Client: The target is an alpha-carbonic anhydrase domain-containing protein from Leptonema illini, possibly just one domain of it: MSIWRFSFVIFLVPLTYFAGGCSSGIATHRAFSDSKWESAASCDPVDISDTIISKRKDPVFDFGRVQYRRSGAAGGPIYEFSEGASLEYEGKRYSVRLLRMIAPSEHRVLGMPFLMELQIFAVSDDSAALALSIFVRKGKGRPALRSMIENGSGELTLSDLKPSYGGHYYYTGALPVPPCYSVPYIVMKSAIEASPEDIDEYLSRWPYAERSTGKSDRIEETE

My starting design is a 64-residue minibinder: MSKLMKYLAEKYEEIKNLPLEEFNKKLDELVEYHEKKTGEKATEKEKIRIDNIILLEKLKRYMQ

A model of the two together, with the target as the first chain:
């Protein structure tokens, strides 16, 4: 009887190990799974539709002067920033490192995308990451956005990209490539405006493409 | 996962320790090789995901 119990347990342990790795839905290859980070079920930004009331405070932006450098990317430009911009969220400070411009937005609100989305990725001193999205709609010109679209490098004051009003959505999102590392994802409710001319210039370089969206069953909404 | 994305995942171990500029260059070369071998261009969705690999790698290196 004891031999059967030990043999049964041994067989279950290997199967449970492989089943856990294989049954995660977005199974990762060896190359993309070597982190201390937890993986989410999906890498995709979500459609924001059914939300739960939240008492979370908005991020506090400390968006100063930064140098930027654009790297060419087929799906949209990625910008790397020098030191000079950070945000505080729930007692932790995150240094802004990367921004991705994308059109149309990958996040949707009630099924509807915005013309553009700025996806900001920031890191804390304790090796945590945070993602923050700011929607873009048509309106007044915005010097920082124009500079970043027109130039491959330069200097700007990042506070020009800050939304005018508070309020945000929060969910446990993912970094946008397998193994979909889980991160706190903040989506600001207030869009920023960009001129039609700057949006057209963006699209002349990075053509509009359809984006897929995911789902989350727990999206918090402030205010 | 697409065939291209599986291929890139398999090759990641060979390039993950390269300096970032060399990593990006090798990633581009792997995409070109796969396109030539298969006759299939990367789709728009795949191009976005490749850009996201670069973004993730930059972020990982900032976090140490």
């Amino acid at each position: 009887m004891s031999i059967w119990r030990f043999s049964f347990v041994i067989f279950l342990v290997p199967l449970t190990y492989f089943a856990g790795g294989c049954s995660s839905g977005i199974a990762t290859h060896r190359a993309f799974s070597d982190s201390k980070w937890e993986s989410a079920a999906s890498c995709d930004p979500v459609d924001i539709s059914d939300t739960i009331i939240s008492k979370r405070k908005d991020p506090v932006f400390d968006f100063g002067r930064v140098q930027y450098r654009r790297s060419g990317a087929a799906g949209g430009p990625i910008y790397e920033f020098s030191e000079g911009a950070s945000l505080e969220y729930e007692g932790k400070r995150y240094s802004v490192r990367l921004l991705r411009m994308i059109a149309p937005s990958e996040h949707r609100v009630l099924g509807m995308p915005f013309l553009m989305e700025l996806q900001i990725f920031a890191v804390s001193d304790d090796s945590a990451a945070l993602a923050l999205s700011i929607f873009v709609r048509k309106g007044k010109g915005r010097p920082a956005l124009r500079s970043m679209i027109e130039n491959g490098s330069g200097e700007l004051t990042l506070s020009d990209l800050k939304p005018s009003y508070g309020g945000h959505y929060y969910y446990t999102g993912a970094l946008p490539v397998p193994p979909c590392y889980s991160v706190p994802y903040i989506v600001m409710k207030s869009a920023i405006e960009a001129s039609p001319e700057d949006i057209d210039e963006y699209l002349s370089r990075w053509p509009y493409a359809e984006r897929s969206t995911g789902k989350s069953d727990r999206i918090e909404e402030t205010e | 996962m697409s065939k291209l994305m599986k291929y890139l995942a398999e090759k990641y171990e060979e390039i993950k320790n390269l300096p970032l500029e060399e990593f990006n260059k090798k990633l581009d070369e792997l995409v070109e090789y796969h396109e030539k071998k298969t006759g299939e261009k990367a789709t728009e969705k795949e191009k976005i995901r490749i850009d996201n690999i670069i973004l993730l790698e930059k972020l990982k290196r900032y976090m140490q």

What does the site look like?

Consultant: It spans target strands bearing I78, E80, L98, R100 and F121, with loops that include F32 to W37, A73 to G76, L175 to Y181 and P207 to R211. All structures and outcomes here are model predictions, untested by experiment. Each mutant changes the binder and is compared with the baseline, the best design so far.

Client: What about I48A, L55F and Y62M together?

Consultant: All lie in helix 3, with unknown contacts because the starting design has no reliable placement on the target. The mutant ranks worse. It has no reliable placement either, so there is no structural explanation.

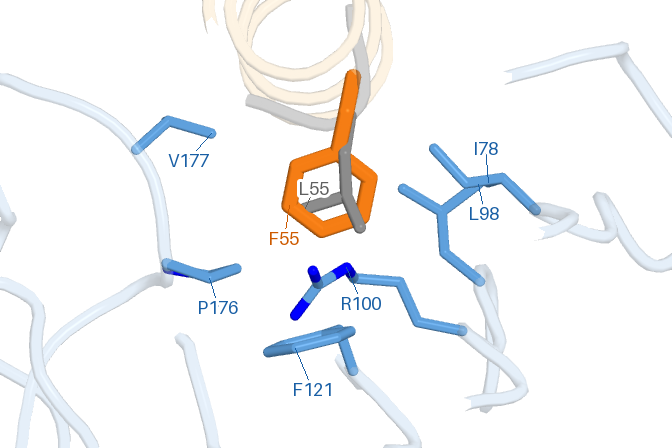
L55F near target I78, L98 and F121, with the old side chain gray, the new one orange and target residues blue. In every panel, a dashed line is a polar contact in that particular model; the text follows the consensus of the predictions, so the two can differ.

Client: And N52D alone?

Consultant: This turns a helix 3 amide, its partners still unknown, into an acid. Predicted affinity falls. The binder remains unsettled, and N52 stays.

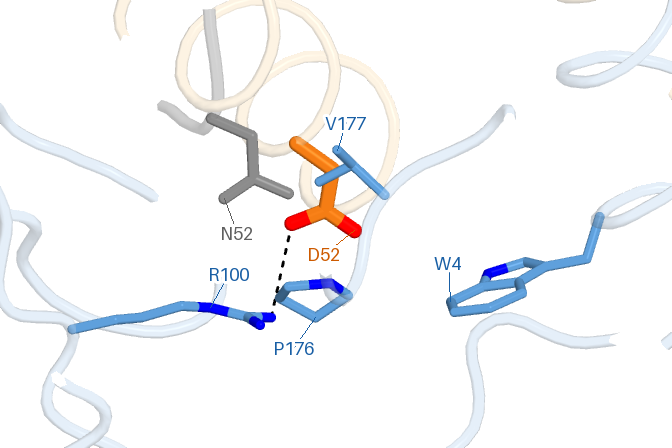
N52D with target R100, P176 and V177.

Client: What does M63I do?

Consultant: It replaces a flexible side chain near the end of helix 3, again without known contacts, with a branched one. Predicted affinity is lower, and no dependable pose emerges to show why.

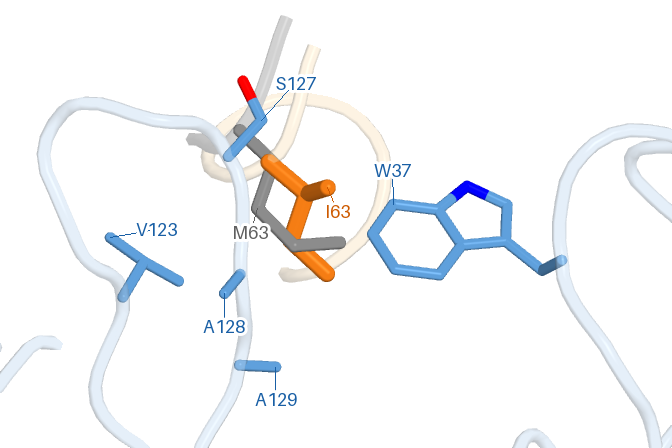
M63I with target W37, V123 and A129.

Client: How about I48V, Y62I and M63E?

Consultant: These shrink two helix 3 residues and add a charge at another, still with no contacts to go on. The combination ranks worse. Its pose is uncertain too, so the starting design remains the baseline.

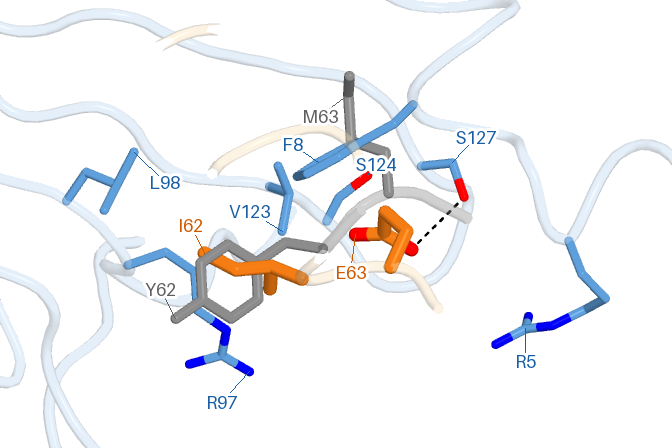
M63E and Y62I with target R97, L98 and V123.

Client: What happens with D51V?

Consultant: An acid in helix 3, with no established partners, becomes a small hydrophobic residue. Predicted affinity rises, and this becomes the baseline. The binder now has a credible pose, with V51 against target G72, G75 and I78. Valine probably suits that patch because burying aspartate there would strip away its water without a compensating charge.

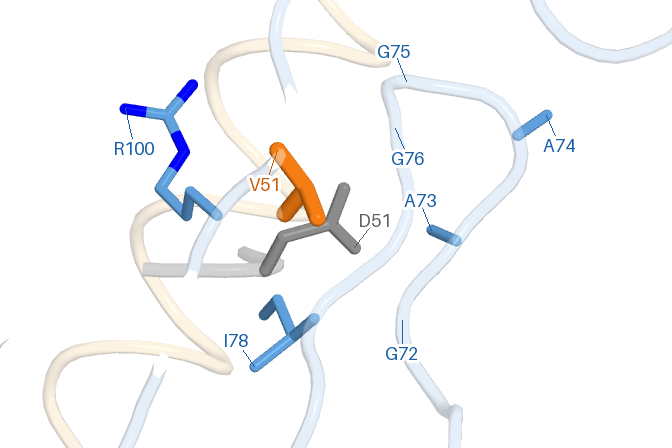
D51V with target G72, G75, G76 and I78.

Client: Suppose I add N52Q, L55E and Y62I.

Consultant: N52 hydrogen-bonds to target R100 and rests on P176. L55 sits among target I78, L98, F121 and P176, while Y62 hydrogen-bonds to target E80 and lies against R97 and L98. Predicted affinity falls sharply, and the pose becomes unreliable. Putting glutamate into the hydrophobic patch around L55 is a likely cause, though the changes are not separated.

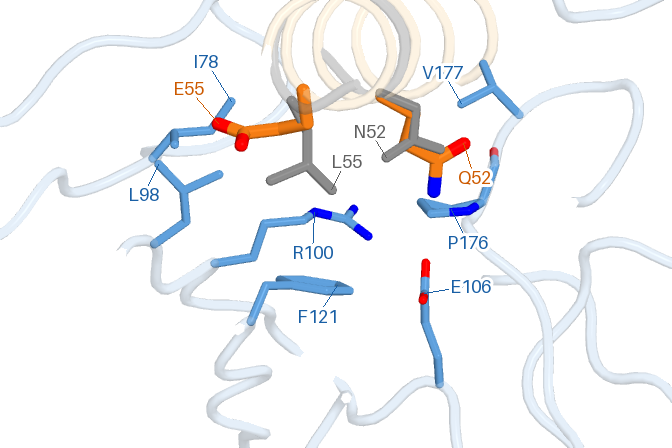
L55E and N52Q overlaid on the baseline pose, with target L98, R100, F121 and P176.

Client: What about Y12I?

Consultant: Y12, in helix 1, has no consistent contact with the target. The mutant ranks about the same. Isoleucine finds no partner either, although the binder shifts and V51 reaches target G76. The baseline keeps Y12.

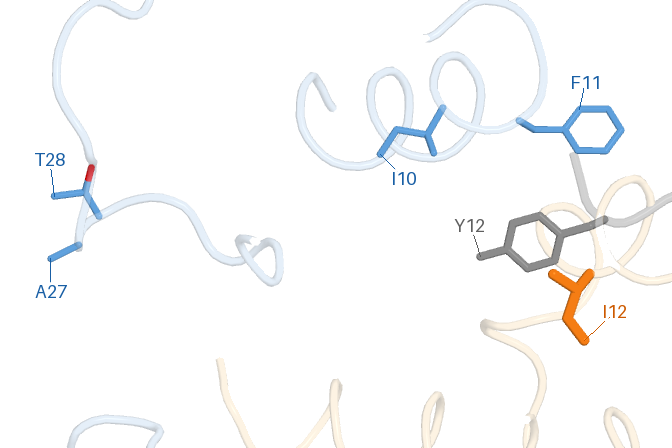
Y12I with target I10, F11, A27 and T28.

Client: And I48G, E57D and K58N?

Consultant: I48 leans on target R211, and E57 has no regular partner. K58 lies across target I78, E80 and L98, forming a salt bridge with E80. This mutant ranks far worse and loses its defined pose. The shorter side chains plausibly give up packing, and all three replacements favor a helix less, but I cannot single one out.

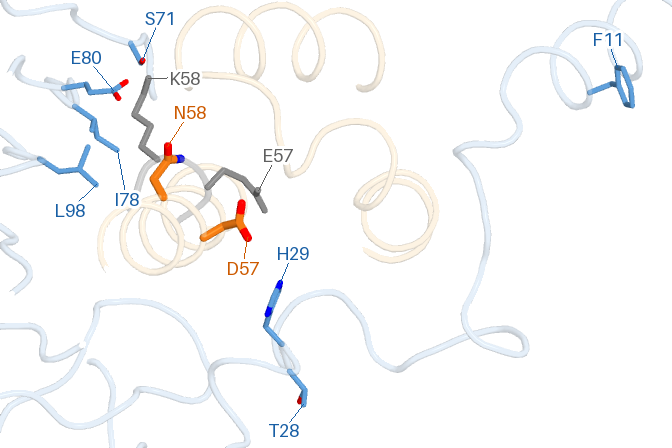
K58N and E57D with target S71, I78, E80 and L98.

Client: What does N52D do with V51 in place?

Consultant: N52 here has its hydrogen bond to target R100 and its contact with P176. Predicted affinity is much higher, making this the baseline. D52 keeps the P176 contact and forms salt bridges with target R100 and R211, which apparently outweigh the nearby negative charge of target E106. As the binder shifts, its E44 and I48 reach target P207, L55 leaves P176, and R49 approaches the like-charged R211.

The same change ranks worse in the starting design, which differs only by having D51. The acid at 52 may pay off only once valine helps seat the helix.

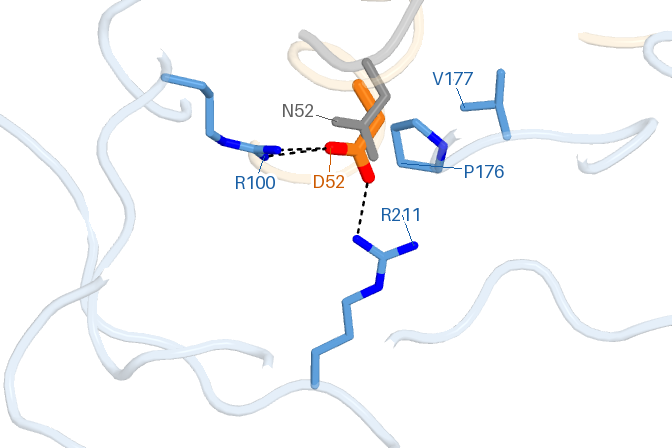
N52D with target R100, P176, V177 and R211.

Client: How do N24E, I48V and K58M fare?

Consultant: N24, in helix 2, has no lasting target contact. I48 makes a backbone hydrogen bond to target R100 and touches P207 and A209. K58 hydrogen-bonds to target S71, besides its salt bridge to E80 and packing on I78, E80 and L98. The mutant ranks better, and all three changes carry forward.

E24 grazes target S71, and V48 only brushes its neighbors, including target R100 and P207. M58 keeps the packing without lysine's polar bonds, while binder Y62 moves from target L98 onto E80. A long nonpolar reach may matter more than charge at 58, but no change earns the credit alone.

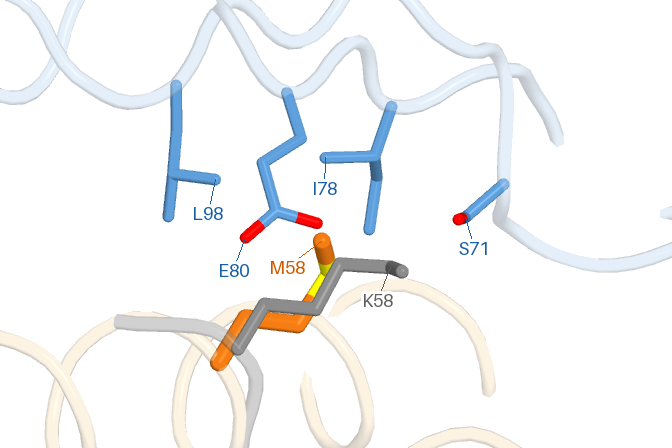
K58M with target S71, I78, E80 and L98.

Client: What about M1I, L20I and Q64M?

Consultant: At the binder's ends, M1 rests on target T28 and Q64 skims target S127. L20, in helix 2, has no steady partner. Predicted affinity is lower, so the baseline stands. The pose shifts and none of the replacements holds a contact. Losing the terminal contacts may contribute.

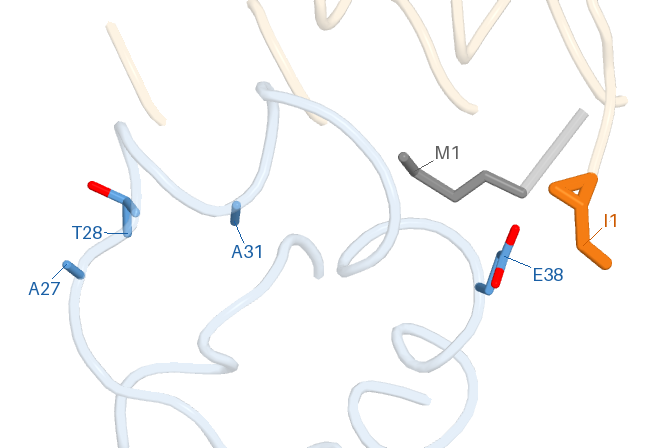
M1I with target A27, T28 and A31.

Client: And A9I?

Consultant: A9, in helix 1, only just reaches target F32. Predicted affinity is essentially unchanged. I9 settles against target V177 and P178, and the shifted binder gains some other packing, but its Y12 leaves target F32 and its K47 leaves target A74. Gains and losses seem to cancel, and A9 stays.

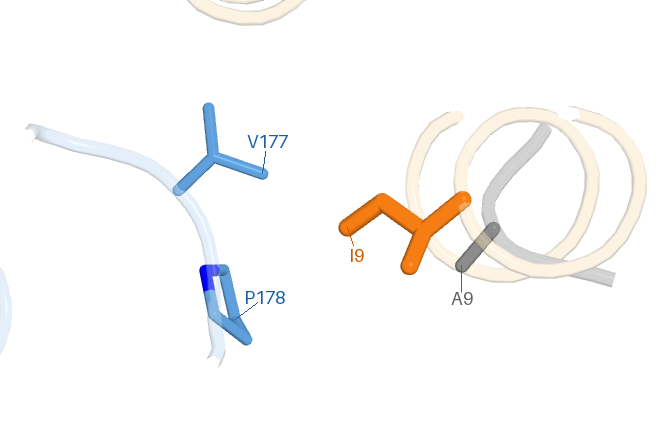
A9I with target V177 and P178, the old binder overlaid on the new pose.

Client: What does D52R do?

Consultant: It reverses the charge of a residue that bridges target R100 and R211 and lies against P176 and V177, near E106. Predicted affinity falls steeply. R52 pairs with target D44 and E106, but faces the positive R100, and both original bridges vanish as the pose shifts. The new salt bridges apparently cannot replace those to the arginines, so D52 stays.

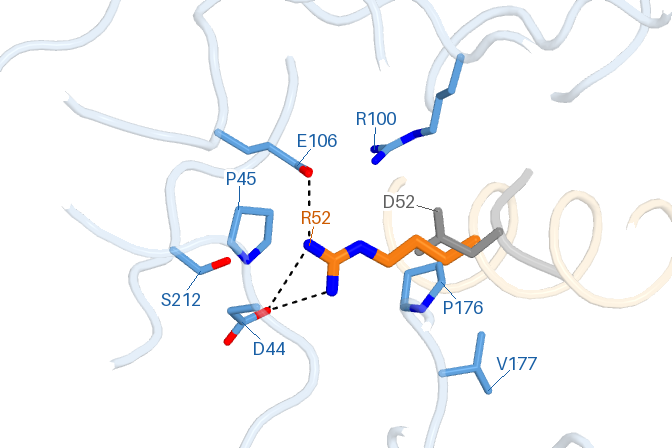
D52R with target D44, R100, E106 and P176.

Client: How about L20A, R49K and K60F?

Consultant: L20 has no regular target contact, and R49 is near the like-charged target R211. K60 hydrogen-bonds to the backbone of target F32, forms a salt bridge with D34 and lies on W37. The mutant ranks worse and is set aside. In a shifted pose, A20 grazes target W4, K49 pairs with target E38, and F60 meets target H29 and Y181. Phenylalanine cannot make lysine's polar bonds, a plausible cost, though the other changes may share the blame.

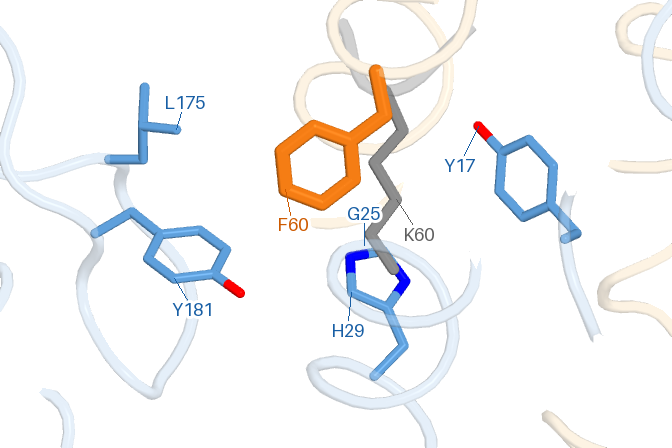
K60F with target H29, L175 and Y181, the old binder overlaid on the new pose.

Client: What happens with E21Q?

Consultant: E21, in helix 2, has no persistent target partner. The ranking holds about level. Glutamine has none either, and only some packing elsewhere varies, so this charge seems to matter little. The baseline keeps E21.

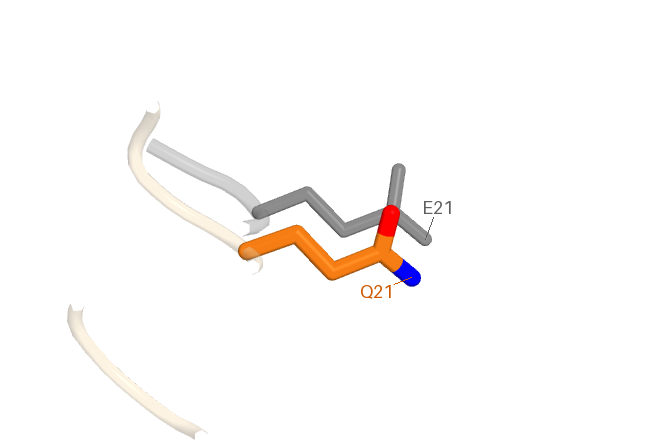
E21Q, with no target residue close enough to draw.

Client: And I50D, D52I and I54W?

Consultant: I50 makes no steady target contact, D52 holds its salt bridges to target R100 and R211, and I54 rests on target I78. Predicted affinity is far lower, and the mutant is dropped. The binder adopts a different pose, with I52 against target A129 and Y181 and neither D50 nor W54 engaged. Losing the acid at 52 fits the D52R result, although the added charge at 50 or bulk at 54 could also hurt.

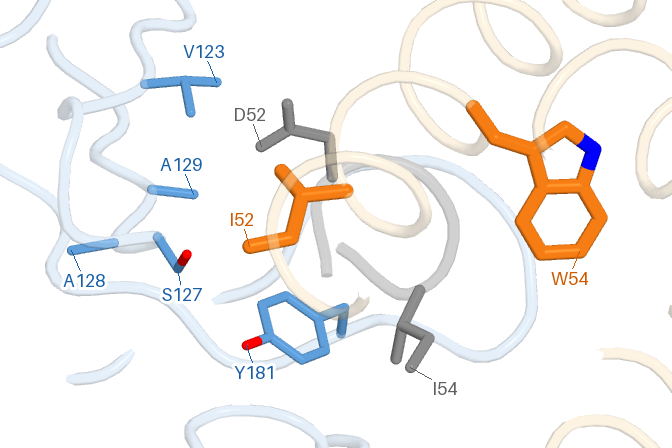
D52I and I54W with target V123, A129 and Y181, the old binder overlaid on the new pose.

Client: What about K6L?

Consultant: K6, in helix 1, has no stable contact with the target. Predicted affinity stays about the same. Leucine finds nothing to pack against there, and binder K47 slips off target A74 with little apparent effect. K6 stays.

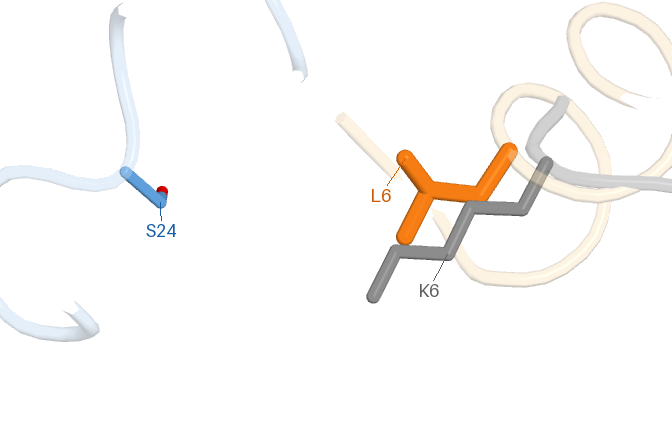
K6L with target S24.

Client: Which design is best overall?

Consultant: The one carrying N24E, I48V, D51V, N52D and K58M. It ranks far better than the start and has a confidently predicted interface: MSKLMKYLAEKYEEIKNLPLEEFEKKLDELVEYHEKKTGEKATEKEKVRIVDIILLEMLKRYMQ

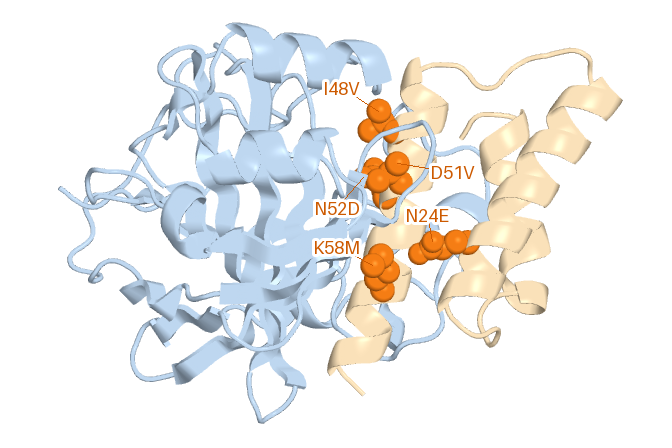
The final complex, with the target pale blue, the binder pale orange and side chains that differ from the start as orange spheres.

Client: So what does this target want from a binder?

Consultant: The predictions favor an interface carried by helix 3. The clearest preferences are a small hydrophobic residue at 51, against target G75, G76 and I78, and, with that in place, aspartate at 52 facing target R100 and R211.

The favored design also lays nonpolar I54, L55, M58 and L59 over the target patch of I78, L98 and F121. Binder I53 and L56 cover target F32, and M63 meets target W37, V123 and A129. Polar bonds run from binder K60 to target D34 and the F32 backbone, and from binder Y62 to target E80. These preferences rest on contacts and mostly on grouped changes, so they are less certain.

The predictions argue against an acid at 51 or a positive charge at 52 and, more tentatively, against charging 55, shortening 58 or removing the lysine at 60. The single changes at 6, 9, 12 and 21, outside helix 3, offer no predicted gain.